Scientist: The surface this nanobody covers is mostly helical, with hydrophobic side chains alongside lysines and arginines. It belongs to a VapC family toxin of a type II toxin-antitoxin system from a Nitrospirota bacterium.

The target is: MNVKKKILLDSYAILAFLNKEKKYQIVLNLLKEARLGKRLLIMNQINAGEVYYHVKKRNLTENFDKFWKTFLMLPIEFICNDFELVIEAAKLKSIHSISFADCFAAATAIKENVSIVTGDPDFKKLKKKVSVEWLGY

The starting nanobody is: QVQLQESGGGLVQAGGSLRLSCAASGSIELILFDTWYRQAPGKQREWVATMIMGVIKDYASSVEGRFTLSRDNAKNTVYLQMNSLKPEDTAVYYCNLLADFEEYWGQGTQVTVSS

Predicted starting complex, target first:
Amino acid sequence: MNVKKKILLDSYAILAFLNKEKKYQIVLNLLKEARLGKRLLIMNQINAGEVYYHVKKRNLTENFDKFWKTFLMLPIEFICNDFELVIEAAKLKSIHSISFADCFAAATAIKENVSIVTGDPDFKKLKKKVSVEWLGY
Amino acid sequence: QVQLQESGGGLVQAGGSLRLSCAASGSIELILFDTWYRQAPGKQREWVATMIMGVIKDYASSVEGRFTLSRDNAKNTVYLQMNSLKPEDTAVYYCNLLADFEEYWGQGTQVTVSS
Repeated sequence: MNVKKKILLDSYAILAFLNKEKKYQIVLNLLKEARLGKRLLIMNQINAGEVYYHVKKRNLTENFDKFWKTFLMLPIEFICNDFELVIEAAKLKSIHSISFADCFAAATAIKENVSIVTGDPDFKKLKKKVSVEWLGY
Repeated sequence: QVQLQESGGGLVQAGGSLRLSCAASGSIELILFDTWYRQAPGKQREWVATMIMGVIKDYASSVEGRFTLSRDNAKNTVYLQMNSLKPEDTAVYYCNLLADFEEYWGQGTQVTVSS
């Protein structure tokens, strides 16, 4: 029985990829593995929403709907948020000085027992609770 | 197998314009990046401009305001409109396509800007 390695992408990872930042090839390789069926990629829908507004705010004039449709074709499973997951994110927010959106990424990674791919240094505050695969150092 | 064909290069006077084309052949489902690079003699290849997912455009500071990316999805062709050309824009221009998570390169087209 082959269990595909599952990994979580946060908004930082996706934005780094979209902007072709130095480590974008790490995210590209993950997407390629997922396209080939060798890996499962997940992302919380809150963090997908962060991608939406960060991109739209900076790129108001073009065919944004075409961008969004293409983004949704990426080989990523977007995890919805039931009330239990919202409360788990809120528990993290009550203890840690990080954004609520980052708490959703962390709560999802804990629930799914997976690592987070990110370069956002705020995840250092969660080192004892989640595994992080860093995009930069 | 996807193949790229650049066209539109040539000789132009400073202040002039050229439009480069990069046409992709083959079956493509997902276009991620259309990128132009250039390489002047004796220099390293430099990034010029990238179109992200056919919509978001990013330019090197040396060409911003003068160069414009566009794409014709029906023809799978990306264009680089180069206006107000300067002698320092002289280079071989290469198109690069990231499609279906694979990278493809054109063979290059020469742009020469005379004083």

How do they meet?

Colleague: Numbering each chain sequentially, binder F33 in CDR1 lies against target F17, L18, K20 and Y24. In CDR2, binder M53, V55 and I56 gather around target F67. In CDR3, binder F101 touches target L28, L31, K32, R35, L74 and P75. Binder E29 and D100 form salt bridges with target R35, as binder E102 does with target K32. All these structures and outcomes come from computation, not experiment.

Scientist: True or false: binder mutation I56A would outperform the starting design.

Colleague: False, it is predicted to underperform. Isoleucine rests on target V55 and F67, whereas alanine leaves both and touches target L60, apparently a poor exchange.

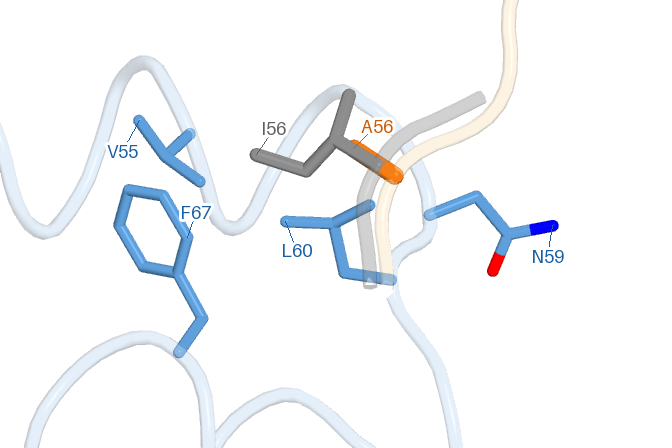
I56A with target V55, N59, L60 and F67, showing the old side chain in gray, the new in orange and target residues in blue. The close-ups each come from a single predicted structure, whose polar contacts are dashed; the discussion ignores those that don't recur across predictions.

Scientist: Does I56V weaken or strengthen binding?

Colleague: It weakens predicted binding. Valine is just one carbon smaller, yet it loses target F67 and only grazes target V55, R58 and N59. That suggests isoleucine's reach matters.

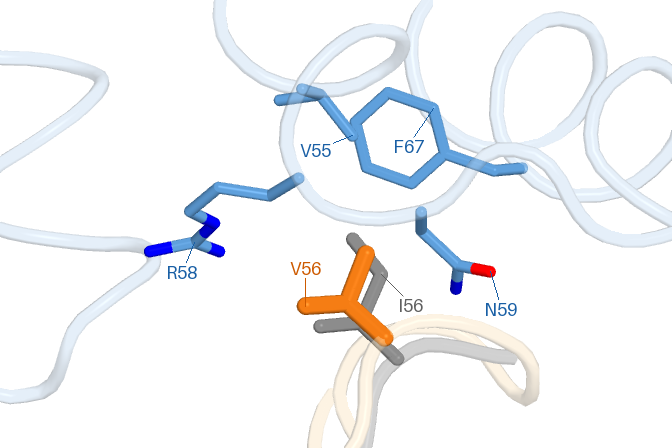
I56V beside target V55, R58, N59 and F67.

Scientist: What is the expected outcome of T35Y in CDR1?

Colleague: Likely impaired binding. Threonine's hydrogen bond to target K20 gives way to tyrosine packing against that lysine, and binder F33 loses its own contact with it. A bulky ring seems a poor substitute for a small, well-placed hydroxyl.

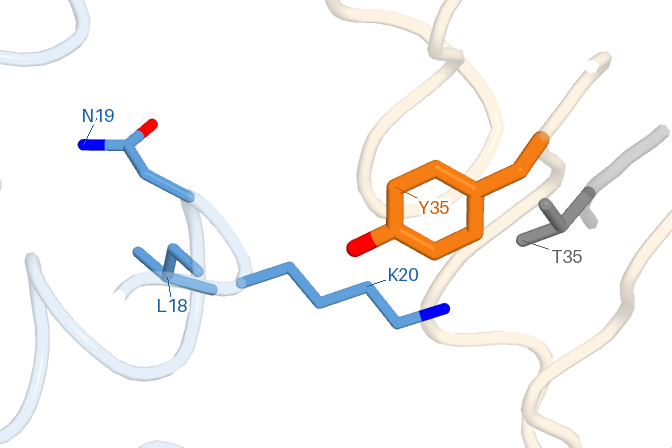
T35Y beside target L18, N19 and K20.

Scientist: True or false: V55I in the binder would beat the current lead, still the starting design.

Colleague: False, it is expected to fall short. Both side chains touch target N63, K66 and F67, so the local contacts don't explain it. Elsewhere, binder L30 loses target M73, which may contribute.

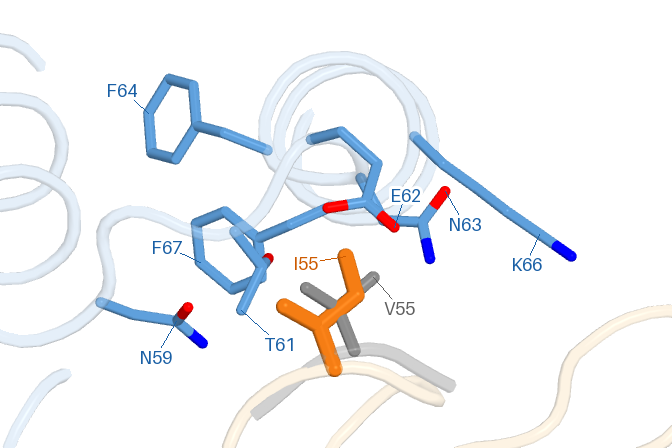
Binder V55I with target residues including N63, K66 and F67.

Scientist: Does L98F in CDR3 weaken or strengthen binding?

Colleague: It weakens it greatly in the prediction. Phenylalanine keeps leucine's contact with target L28, but the hydrogen bond from binder T35 to target K20 and the salt bridge from binder E102 to target K32 disappear. Binder F101 also loses target L74, while binder V55 gains target T61. The larger ring may unsettle the surrounding fit.

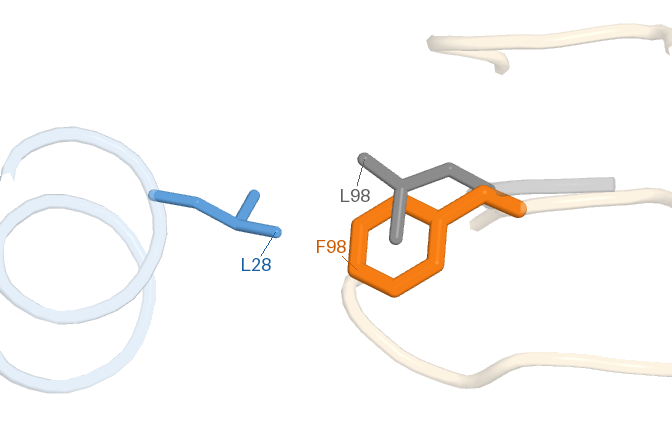
L98F beside target L28.

Scientist: What do you expect from binder V55H, relative to the current lead?

Colleague: Likely comparable binding. Histidine meets target N63, K66 and F67 just as valine does. A polar ring appears tolerated here without offering an advantage, so valine stays.

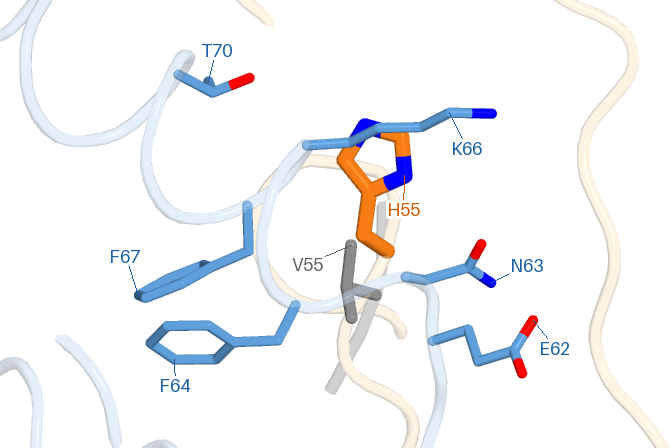
Binder V55H with target residues including N63, K66, F67 and T70.

Scientist: True or false: I56T would bind better than the current lead.

Colleague: False, its computed binding is worse. Like alanine, threonine trades target V55 and F67 for L60. Shorter and more polar than isoleucine, it probably covers that hydrophobic spot poorly.

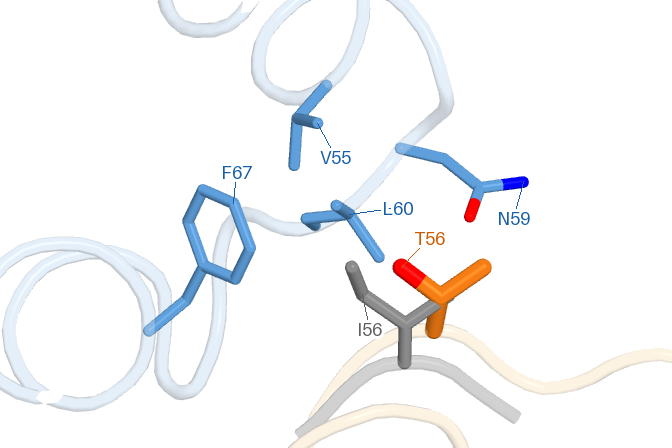
I56T beside target V55, N59, L60 and F67.

Scientist: Does F33Y weaken or strengthen binding?

Colleague: It weakens modelled binding. Tyrosine hydrogen-bonds to the backbone of target F17 and still touches K20, but gives up packing against F17, L18 and Y24. Binder M53 also loses target F71. The new bond seemingly fails to repay the lost packing.

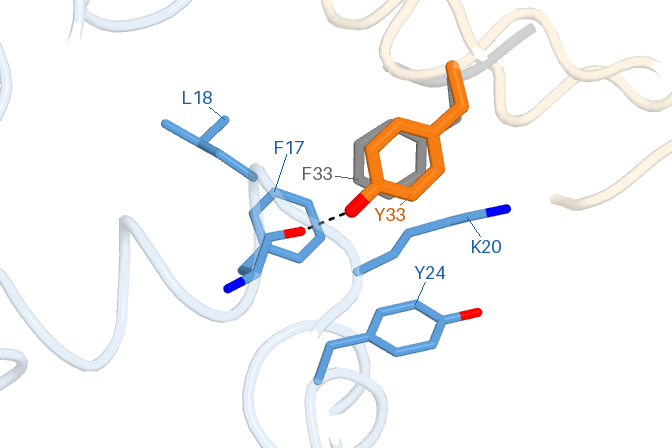
F33Y among target F17, L18, K20 and Y24.

Scientist: Give me the expected outcome of F33I.

Colleague: Likely improved binding, so this design becomes the current lead. Isoleucine keeps target L18 and K20 while releasing F17 and Y24. Around it, binder L98 picks up target F17, binder I52 reaches target F67, and binder N96 hydrogen-bonds to target K20. A smaller hydrophobic residue may let its neighbours settle closer.

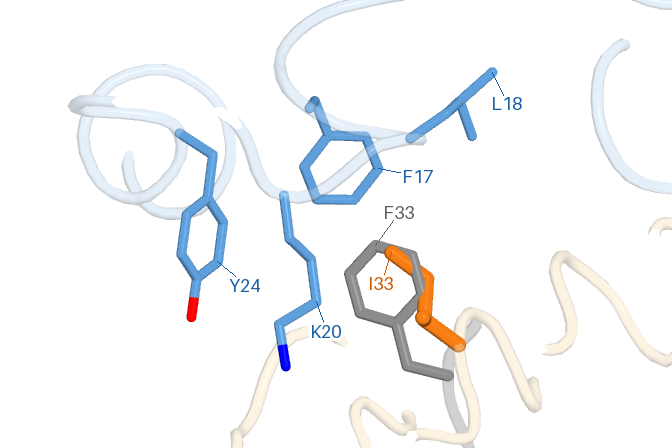
F33I among target F17, L18, K20 and Y24.

Scientist: True or false: with F33I in place, I56A would outperform the current lead.

Colleague: False, it is predicted to do far worse. Here binder I56 touches target V55, N59 and F67, while alanine merely brushes L18. Binder I52 also loses target F67, and binder V55 loses target K66, so isoleucine may support the fit of the wider loop.

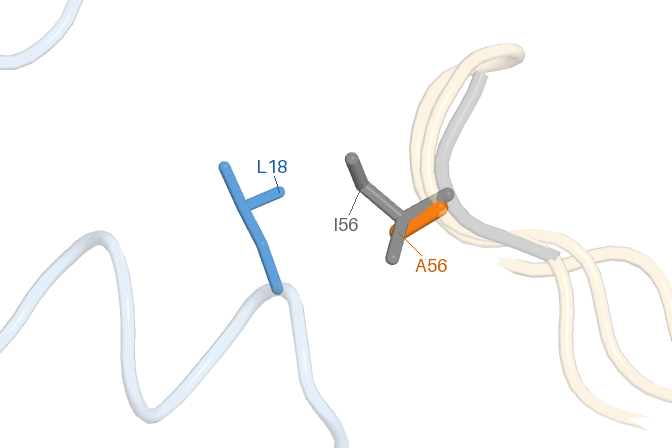
I56A near target L18, with the old binder laid onto the new pose.

Scientist: Does F101D weaken or strengthen binding?

Colleague: It sharply weakens predicted binding. No reliable placement emerges for this design, so aspartate's contacts are unknown. Phenylalanine spans target L28, L31, K32, R35, L74 and P75. Despite the positive charges there, a small acid presumably cannot replace a ring covering so much nonpolar surface.

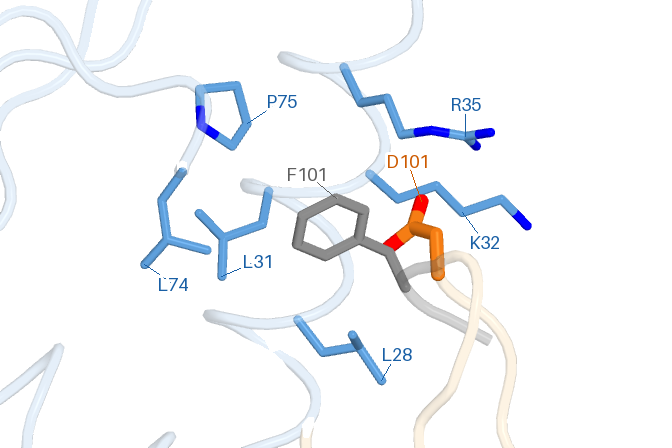
F101D laid onto the earlier design's pose, with target L28, L31, K32, R35, L74 and P75.

Scientist: How is E103L in CDR3 expected to compare with the current lead?

Colleague: Binding is likely much impaired. In the current lead, the glutamate makes a salt bridge with target K20 and a hydrogen bond to Y24. Leucine's side chain can make neither, a plausible cause, though the modelled complex is too uncertain to say where it sits.

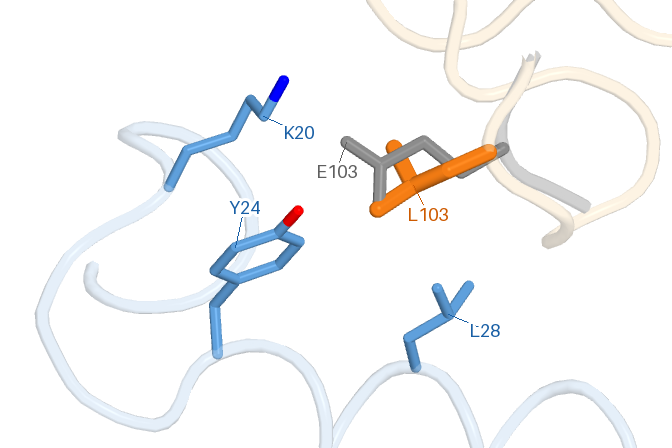
E103L laid onto the earlier design's pose, with target K20, Y24 and L28.

Scientist: True or false: M53F would outperform the current lead.

Colleague: True, it is predicted to bind better, and it is kept alongside F33I. Phenylalanine retains target F67, T70 and F71 and exchanges L74 for L18. Binder L98 gains target K20 and Y24, while binder E103 packs against target Y24 but loses its salt bridge to K20. An aromatic ring probably suits this phenylalanine-rich patch.

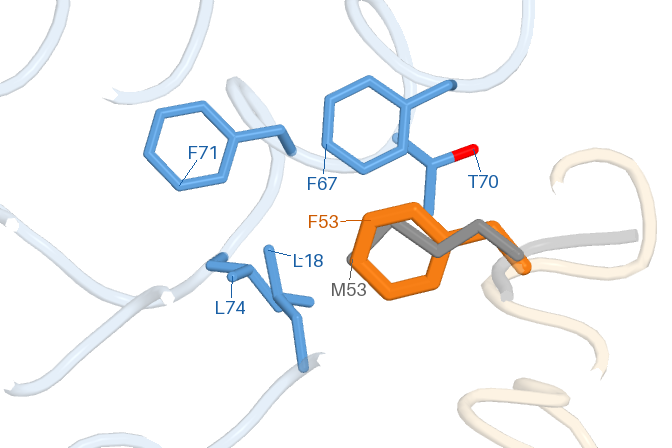
M53F among target L18, F67, T70, F71 and L74.

Scientist: On that background, does L98F weaken or strengthen binding?

Colleague: It is predicted to weaken it severely. Leucine now touches target F17, K20, Y24 and L28, whereas phenylalanine keeps only L28, and the nanobody shifts. Binder I33 moves from target L18 and K20 to L28, and binder T35 loses its hydrogen bond to target K20. New contacts from binder L30 to target M73 and binder T50 to target K20 apparently cannot compensate. Again, the ring seems too bulky.

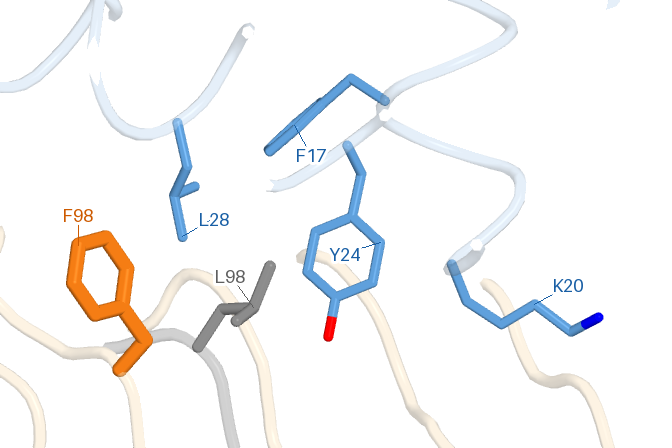
L98F among target F17, K20, Y24 and L28.

Scientist: What is the expected outcome of T50K in CDR2?

Colleague: Likely improved binding, and the mutation is kept. Threonine only skims target L18, while lysine lies against N19. No salt bridge appears, so the benefit may come from length more than charge.

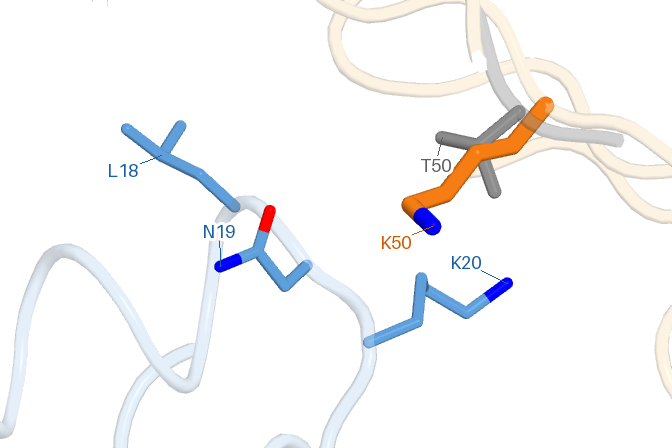
T50K beside target L18, N19 and K20.

Scientist: Which design comes out best overall?

Colleague: F33I/T50K/M53F, which is predicted to bind far better than the start, with a confidently modelled interface.

Its sequence is: QVQLQESGGGLVQAGGSLRLSCAASGSIELILIDTWYRQAPGKQREWVAKMIFGVIKDYASSVEGRFTLSRDNAKNTVYLQMNSLKPEDTAVYYCNLLADFEEYWGQGTQVTVSS

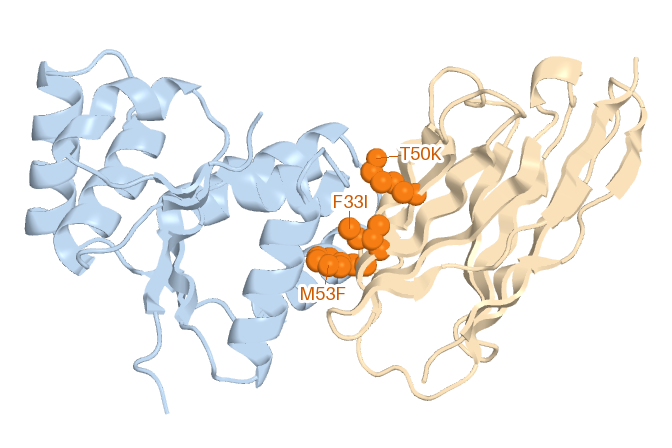
The whole final complex, with the target pale blue, the binder pale orange and the F33I/T50K/M53F side chains as orange spheres.

Scientist: So what does this target want from a binder?

Colleague: The predictions favor closely sized hydrophobic side chains. Around target F67, that means an aromatic ring at binder 53 and isoleucine at 56, supported by binder I52. Against target F17, L18, K20 and Y24, they favor the aliphatic pair of binder I33 and L98. Binder F101 covers the patch around target L28, L31 and L74.

They also favor polar partners for the target's positive residues: binder T35, N96 and framework Y37 hydrogen-bond to target K20, while binder E29 and E102 pair with target R35 and K32, respectively. Binder E103 hydrogen-bonds to target Y24, and the long binder K50 reaches target N19.

In the binder, the predictions argue against shortening I56, putting tyrosine at 33 or 35, enlarging L98 to phenylalanine, or swapping F101 for aspartate or E103 for leucine. Position 55 accepts valine or histidine but fares worse with isoleucine, so adding hydrophobic bulk seems to help only where it fits.